The surface that the binder covers on this MmcQ-like protein from Actinomycetota is a patchwork of loops, strands and short stretches of helix, with aromatic rings and prolines lying beside charged and polar groups. The binder, a 72-residue miniprotein, meets it mainly with its third helix. All structures here are computed, and so is every verdict on whether a change strengthens, weakens or preserves binding.

Target sequence: MDADALIDYCLAKPGAYLDYPFGVDVAVVKVKAPTQSSGRIFAQVALIGGVPSATLSCDPATAVTYRQLYPGVVVRGYHCPPVQQPYFNTLPLAGDVPDDDIIELADIAYDVVVAKLPKYRQRELAEATGGTASTRP

Starting binder: GKKDINKAIELYKEAKKAPNDKELLAKIAKILKEMGEPIVEEAKKVNLSEDLENLVDEVLMFPYIIEFLLSQ

Predicted structure:
Amino acid sequence: MDADALIDYCLAKPGAYLDYPFGVDVAVVKVKAPTQSSGRIFAQVALIGGVPSATLSCDPATAVTYRQLYPGVVVRGYHCPPVQQPYFNTLPLAGDVPDDDIIELADIAYDVVVAKLPKYRQRELAEATGGTASTRP
Amino acid sequence: GKKDINKAIELYKEAKKAPNDKELLAKIAKILKEMGEPIVEEAKKVNLSEDLENLVDEVLMFPYIIEFLLSQ
């Protein structure tokens, strides 16, 4: 899957925005409710050994399932601290993982991070999704 | 204690001001990596705001990402 296509897919999600908290070499997609001052990371895209790769938030059970399905290809988040590694998968975007699985993992990443927000913030994000793309002057 | 989280946040902010200073980034990453376990334990005991929780998450990731980027 193209790295820019994955980033664009993630950015289409309600409250998603792009940031570079670790410098320009790591594109980070975060999500926040409109009233928050900062967001939470759900996706990261960087070159690993010259290969475009994604690191995606995940629940531990689904994360293990995908690592077993793609052994040696989908790995624990290796550029995260040990306490966080069970909650991330790192995978190449070079065709080793089908695009449909990458999209599912991106959807899960967004959903697990949003689920950690208070219910009123989850409602704010859902109402932003229900809002039309119309802009105000 | 609470000073460890604040010190780590200050170091993280200093690193972000000098993104091309590889020697400074390596030094800060080493310090923040050593502080990681105390910060996780302190965060369990205090009631951090949502914005502070997000910032602490970045602080914990920073040394691992920087060490990785510097190794490439």

Every swap is made in the binder, on the running best, which at first is the starting design.

The first mutant combines D51T and Y64T. Asp51 hydrogen-bonds to the target's Ser37 and Ser38, and Tyr64 lies against its His79, Cys80 and Pro81. With both swaps, the binder is expected to bind less tightly. Thr51 only grazes the serines, while Thr64 bonds to the Cys80 backbone but leaves Pro81. Either loss could be responsible.

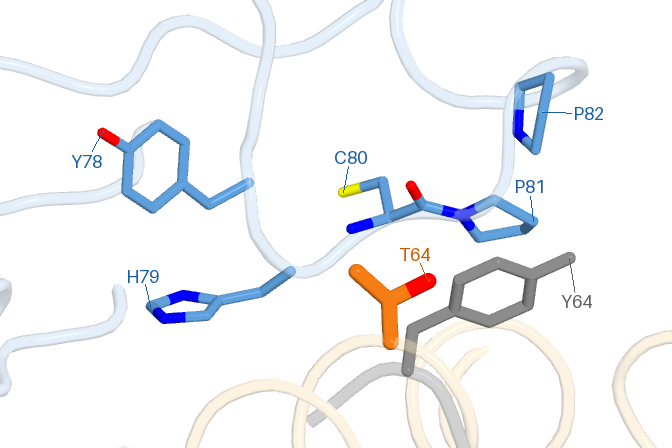
Y64T beside target residues Tyr78 to Pro82, with the old side chain gray, the new one orange and the target's residues blue. Dashes in these pictures mark polar contacts in a single prediction; the description keeps to bonds found in a majority of the models.

Next come K16Y, D57Q and Q72V. Lys16, in the first helix, rests on target Pro21; Asp57 forms a salt bridge with target Arg40 and a hydrogen bond with Gln84; terminal Gln72 bonds to the target backbone at Leu47 and Gly49. The probable result is a large impairment. Tyr16 adds a bond to target Asp19, but neutral Gln57 merely leans on Arg40, and Val72 finds no steady partner. The lost polar links may well outweigh the new one.

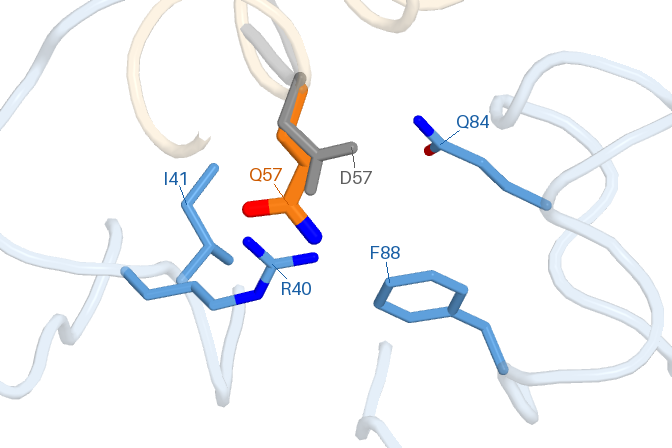
D57Q with target Arg40, Ile41, Gln84 and Phe88.

M61A trims a third-helix methionine that touches the target's Phe22, Ile41, Gln84 and Phe88. With it applied, binding is presumably maintained. Ala61 reaches only Phe22, while binder Val40 and Leu60 settle against target Gln84 and Pro81. Methionine's many contacts seem to be worth little, or to be easily replaced.

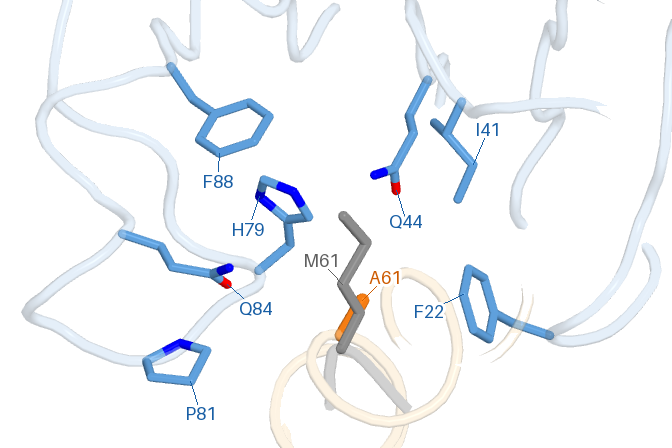
M61A among target residues including Phe22, Ile41, Gln84 and Phe88.

K16Y now appears alone, replacing the lysine that rests on target Pro21. The binder is expected to bind less tightly. Tyr16 keeps Pro21 and bonds to target Asp19, so the contacts do not explain the decline; losing a positive charge near that aspartate might. The earlier mutant containing K16Y fares worse still, suggesting an added cost from D57Q, Q72V or both.

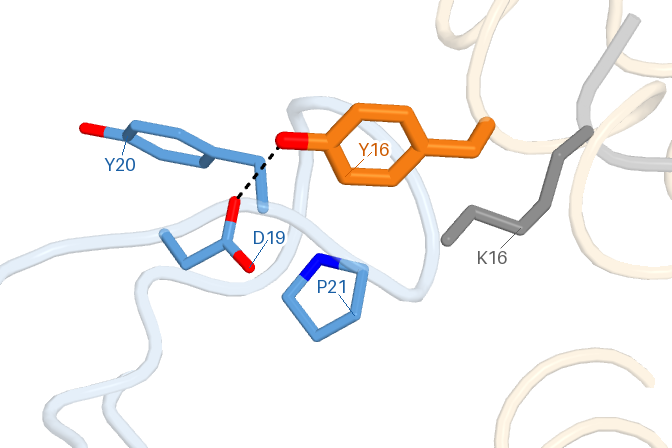
K16Y with target Asp19, Tyr20 and Pro21.

E50D, L60A and I65V shorten three side chains of the third helix. Glu50 bonds to target Gln36, touches Pro118 and pairs with Arg121; Leu60 skims target Pro81 and Gln84; Ile65 sits against target Phe22 and His79. The verdict is a probable impairment. Asp50 keeps the salt bridge but loses Gln36, Ala60 hardly reaches Pro81, and Val65 retains its partners. Thinner hydrophobic packing is one possible cause.

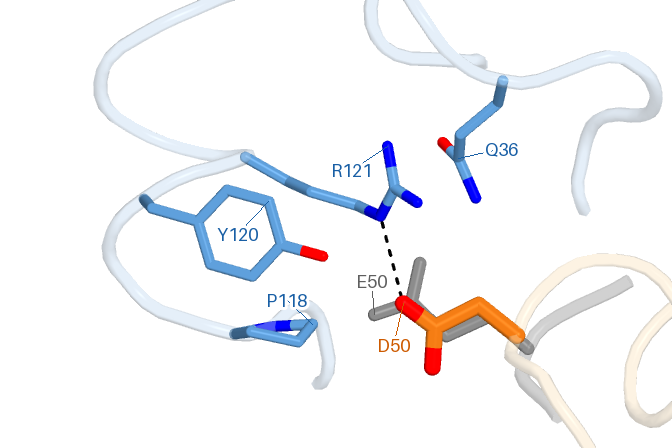
E50D with target Gln36, Pro118, Tyr120 and Arg121.

Another mutant pairs D57E with Q72N, altering the aspartate that engages target Arg40 and Gln84 and the glutamine that holds the target's Leu47 and Gly49 backbone. Binding is presumably reduced. Glu57 preserves the salt bridge, though not the Gln84 bond, and Asn72 makes no lasting contact. Asparagine may be too short, but the swaps are not separated here.

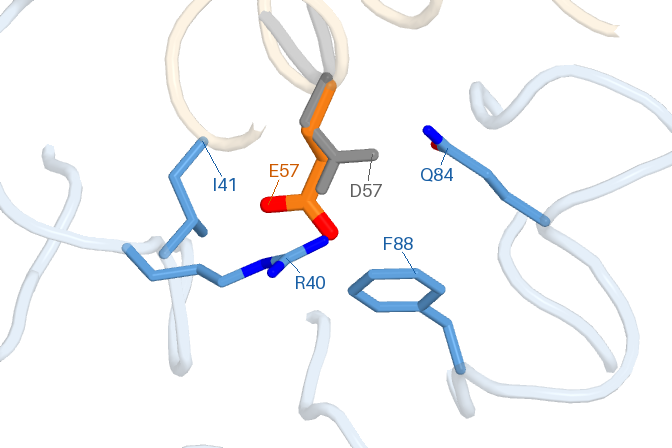
D57E with target Arg40, Ile41, Gln84 and Phe88.

E50D is then tested alone, at the glutamate that meets target Gln36, Pro118 and Arg121. The binder is expected to bind about as tightly. Asp50 still pairs with Arg121, so the Gln36 bond looks dispensable. This points to L60A, I65V or their combination with E50D as the source of the earlier impairment.

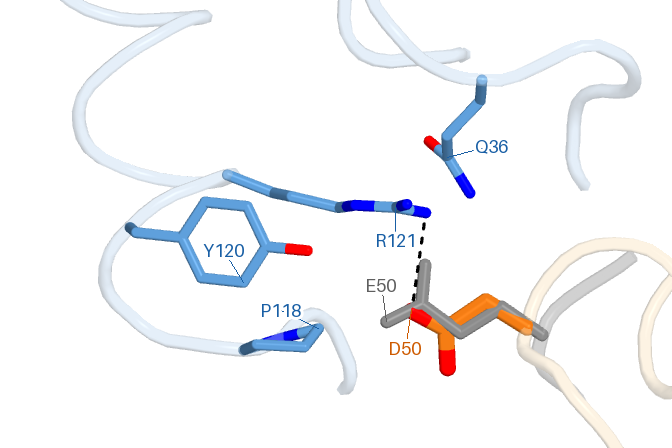
E50D against target Gln36, Pro118, Tyr120 and Arg121.

E58M replaces a third-helix glutamate that pairs with target Lys30 and touches Phe22, close to the like-charged Asp19. A large impairment is probable. Met58 nestles among the target's Pro21, Phe22, Lys30 and Ile41, but cannot form a salt bridge. Pairing with the lysine apparently matters more than adding nonpolar contact or escaping the aspartate.

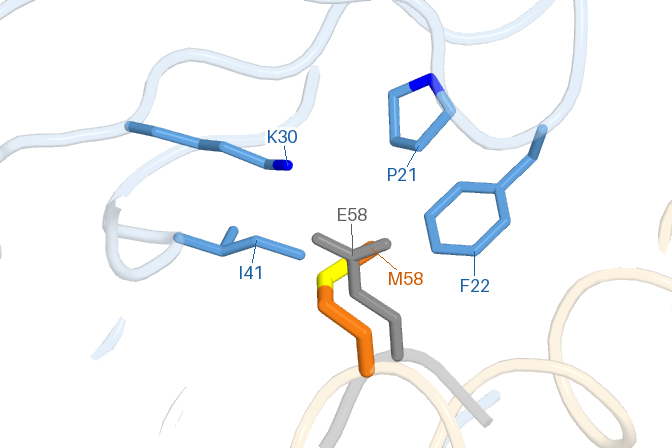
E58M with target Pro21, Phe22, Lys30 and Ile41.

I65L moves a branch point in the side chain lying against target Phe22 and His79. With it applied, binding is presumably reduced. Leu65 touches the same residues, so the contacts offer no explanation; isoleucine's shape may simply fit better.

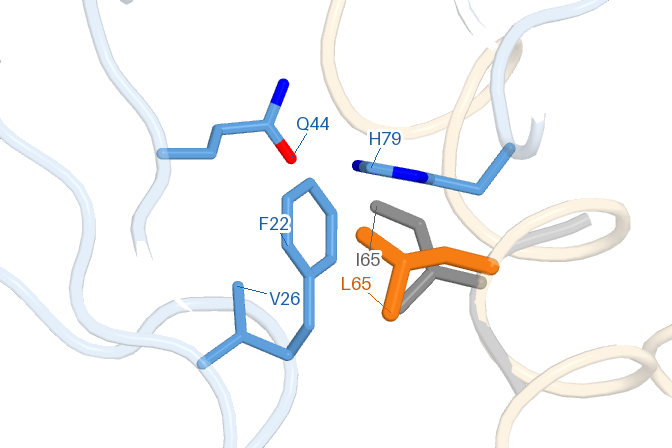
I65L with target Phe22, Val26, Gln44 and His79.

M61L returns to the methionine that spans the target's Phe22, Ile41, Gln84 and Phe88. The binder is expected to bind more tightly, and this mutant becomes the running best. Leu61 touches Phe22 and Cys80, and binder Tyr12 gains a hydrogen bond to the target's Pro21 backbone. Since alanine is also tolerated, the benefit probably comes from how the helix seats rather than from the extent of this residue's contacts.

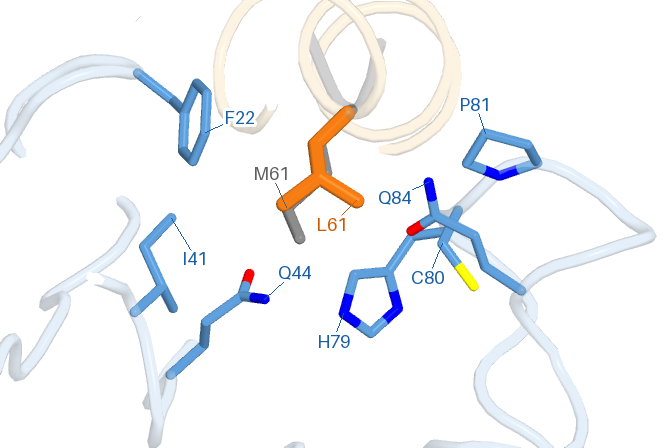
M61L among target residues including Phe22, Ile41, Cys80 and Gln84.

K16I, Y64S and Q72M follow. Lys16 rests on target Pro21, Tyr64 covers the target from His79 to Pro82, and Gln72 bonds to its Leu47 and Gly49 backbone. Together they give a probable large impairment. Ile16 scarcely meets Pro21, Ser64 keeps only His79, and Met72 has no steady contact. Widely separated footholds loosen at once, and the blame cannot be divided.

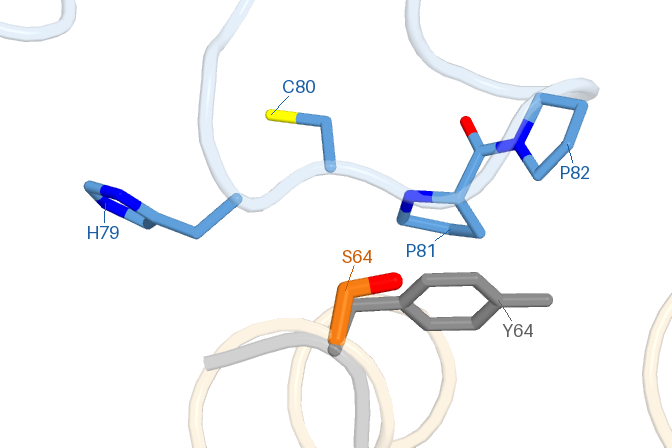
Y64S with target His79, Cys80, Pro81 and Pro82.

The next mutant carries N54S, D57E and I66M, all in the third helix. Asn54 bonds to target Ser38 and Gly39, Asp57 pairs with target Arg40, and Ile66 just brushes target Phe22. Binding is presumably enhanced, and all three swaps enter the running best. Ser54 still bonds to Ser38 and Gly39, and Met66 remains marginal. The longer Glu57 keeps the salt bridge and also reaches target Ile41, bonding to its backbone. That is a plausible gain, though no swap is isolated, and it casts suspicion on Q72N in the earlier pairing.

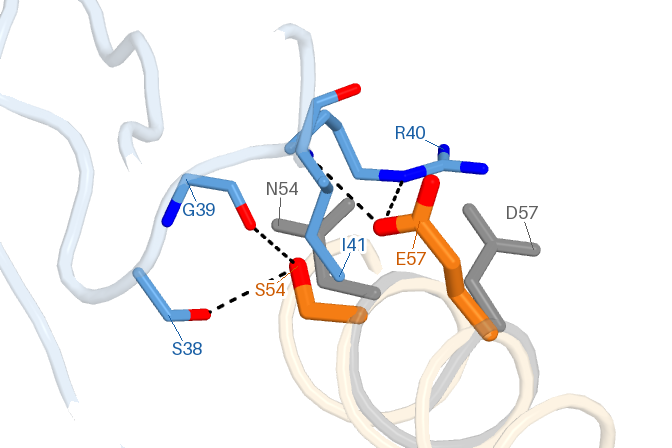
N54S and D57E with target Ser38, Gly39, Arg40 and Ile41.

L61Q puts an amide in place of the leucine now touching target Phe22, His79 and Cys80. The binder is expected to bind about as tightly, and leucine stays. Gln61 retains Phe22 and His79 and bonds to target Gln44. The site seems to accept a polar group that finds a partner.

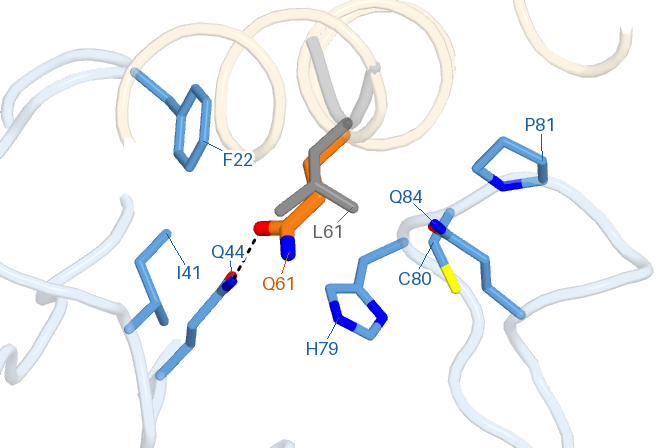
L61Q among target residues including Phe22, Gln44, His79 and Cys80.

Y12F, E53A and E57L each remove a polar group. Tyr12 bonds to the target's Pro21 backbone, Glu53 and Glu57 both pair with its Arg40, and Glu57 also holds its Ile41. The outcome is a probable large impairment. The binder cannot be placed reliably, so its new contacts are unknown. Stripping both acids from Arg40 is a reasonable suspect.

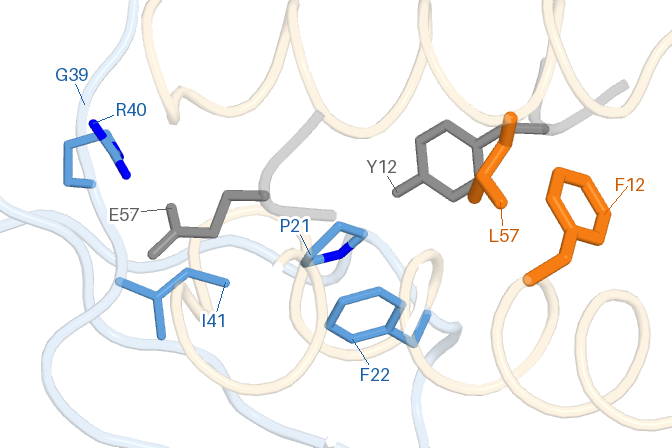
E57L and Y12F, laid onto the earlier design's pose, with target Pro21, Phe22, Gly39, Arg40 and Ile41.

E57L next joins L60F and L61M. Glu57 grips target Arg40 and Ile41, Leu60 skims target Pro81 and Gln84, and Leu61 meets target Phe22, His79 and Cys80. Binding is presumably much reduced. Leu57 and Phe60 make only glancing contact, and Met61 touches Phe22 and Phe88. Leucine can neither pair with arginine nor hydrogen-bond through its side chain, which likely contributes, as may the return to methionine.

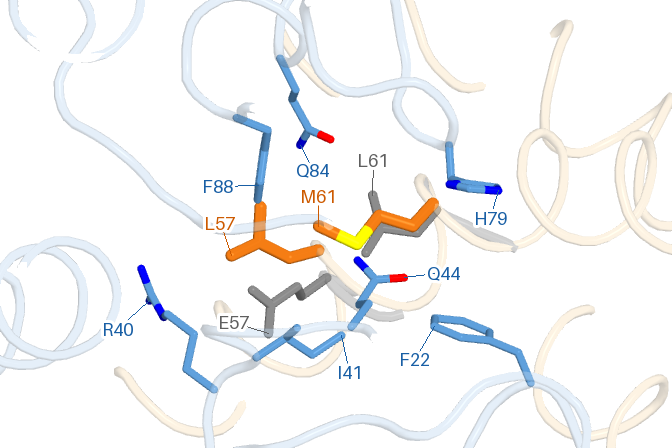
L61M and E57L among target residues including Phe22, Arg40, Ile41 and Phe88.

L61Y and F68M change the leucine against target Phe22, His79 and Cys80 and the phenylalanine against target Ile48 and Tyr78. With both, the binder is expected to bind more tightly, making this the running best. Tyr61 keeps leucine's partners and adds target Ile41, Met68 keeps phenylalanine's, and binder Ile65 now meets target Tyr78. The broad ring and the flexible methionine may allow a closer fit, but the credit is shared.

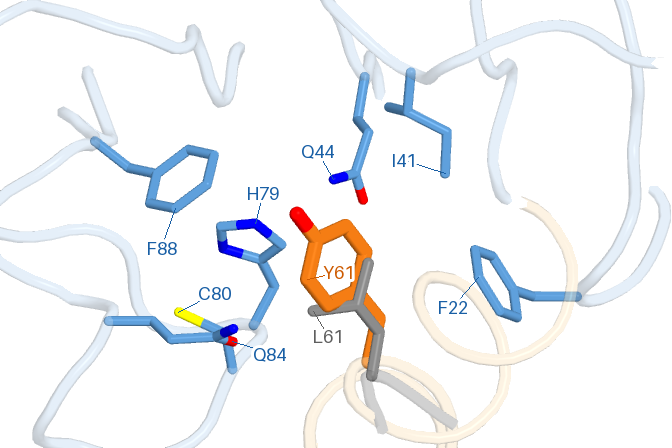
L61Y among target residues including Phe22, Ile41, His79 and Cys80.

E57A, E58Q and I65L alter the glutamate holding target Arg40 and Ile41, the glutamate paired with target Lys30, and the isoleucine against target Phe22, Tyr78 and His79. A large impairment is probable. No trustworthy placement emerges. The removal of both acids is a likely cause, and I65L is already unfavorable alone.

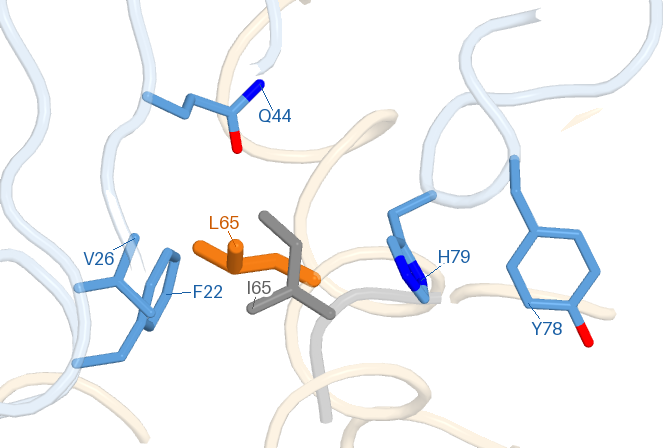
I65L with target Phe22, Val26, Gln44, Tyr78 and His79.

The best design overall therefore carries N54S, D57E, M61Y, I66M and F68M. Its interface is modelled with confidence, and it is predicted to bind far better than the start.

Final binder: GKKDINKAIELYKEAKKAPNDKELLAKIAKILKEMGEPIVEEAKKVNLSEDLESLVEEVLYFPYIMEMLLSQ

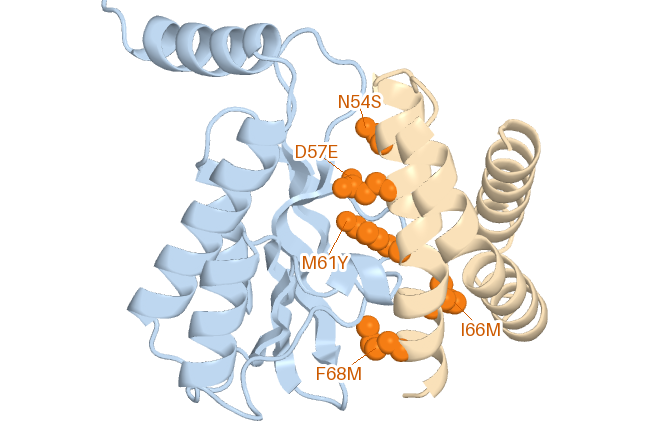
The final complex, with the target pale blue, the binder pale orange and the side chains that differ from the start as orange spheres.

The predictions favor a helix that answers the target's positive charges with acids: glutamate at binder position 58 for Lys30, glutamate at 57 alongside Glu53 for Arg40, and either acid at 50 for Arg121. Every mutant that neutralizes 57 or 58 is predicted to fare far worse, although only 58 is tested alone. Small polar residues at binder positions 51 and 54, here aspartate and serine, suit the target loop from Ser37 to Gly39.

Against the target's Phe22 and its stretch from Tyr78 to Pro81, the predictions favor tyrosine at binder position 64 and isoleucine at 65. Position 61 is permissive, with tyrosine best when accompanied by methionine at 68. At the edges, the binder's Lys16 is preferred to tyrosine, and Gln72 seems worth keeping, on evidence from combined swaps only. The moves to avoid are trading a salt bridge for nonpolar contact, shrinking Tyr64, and treating leucine as interchangeable with Ile65.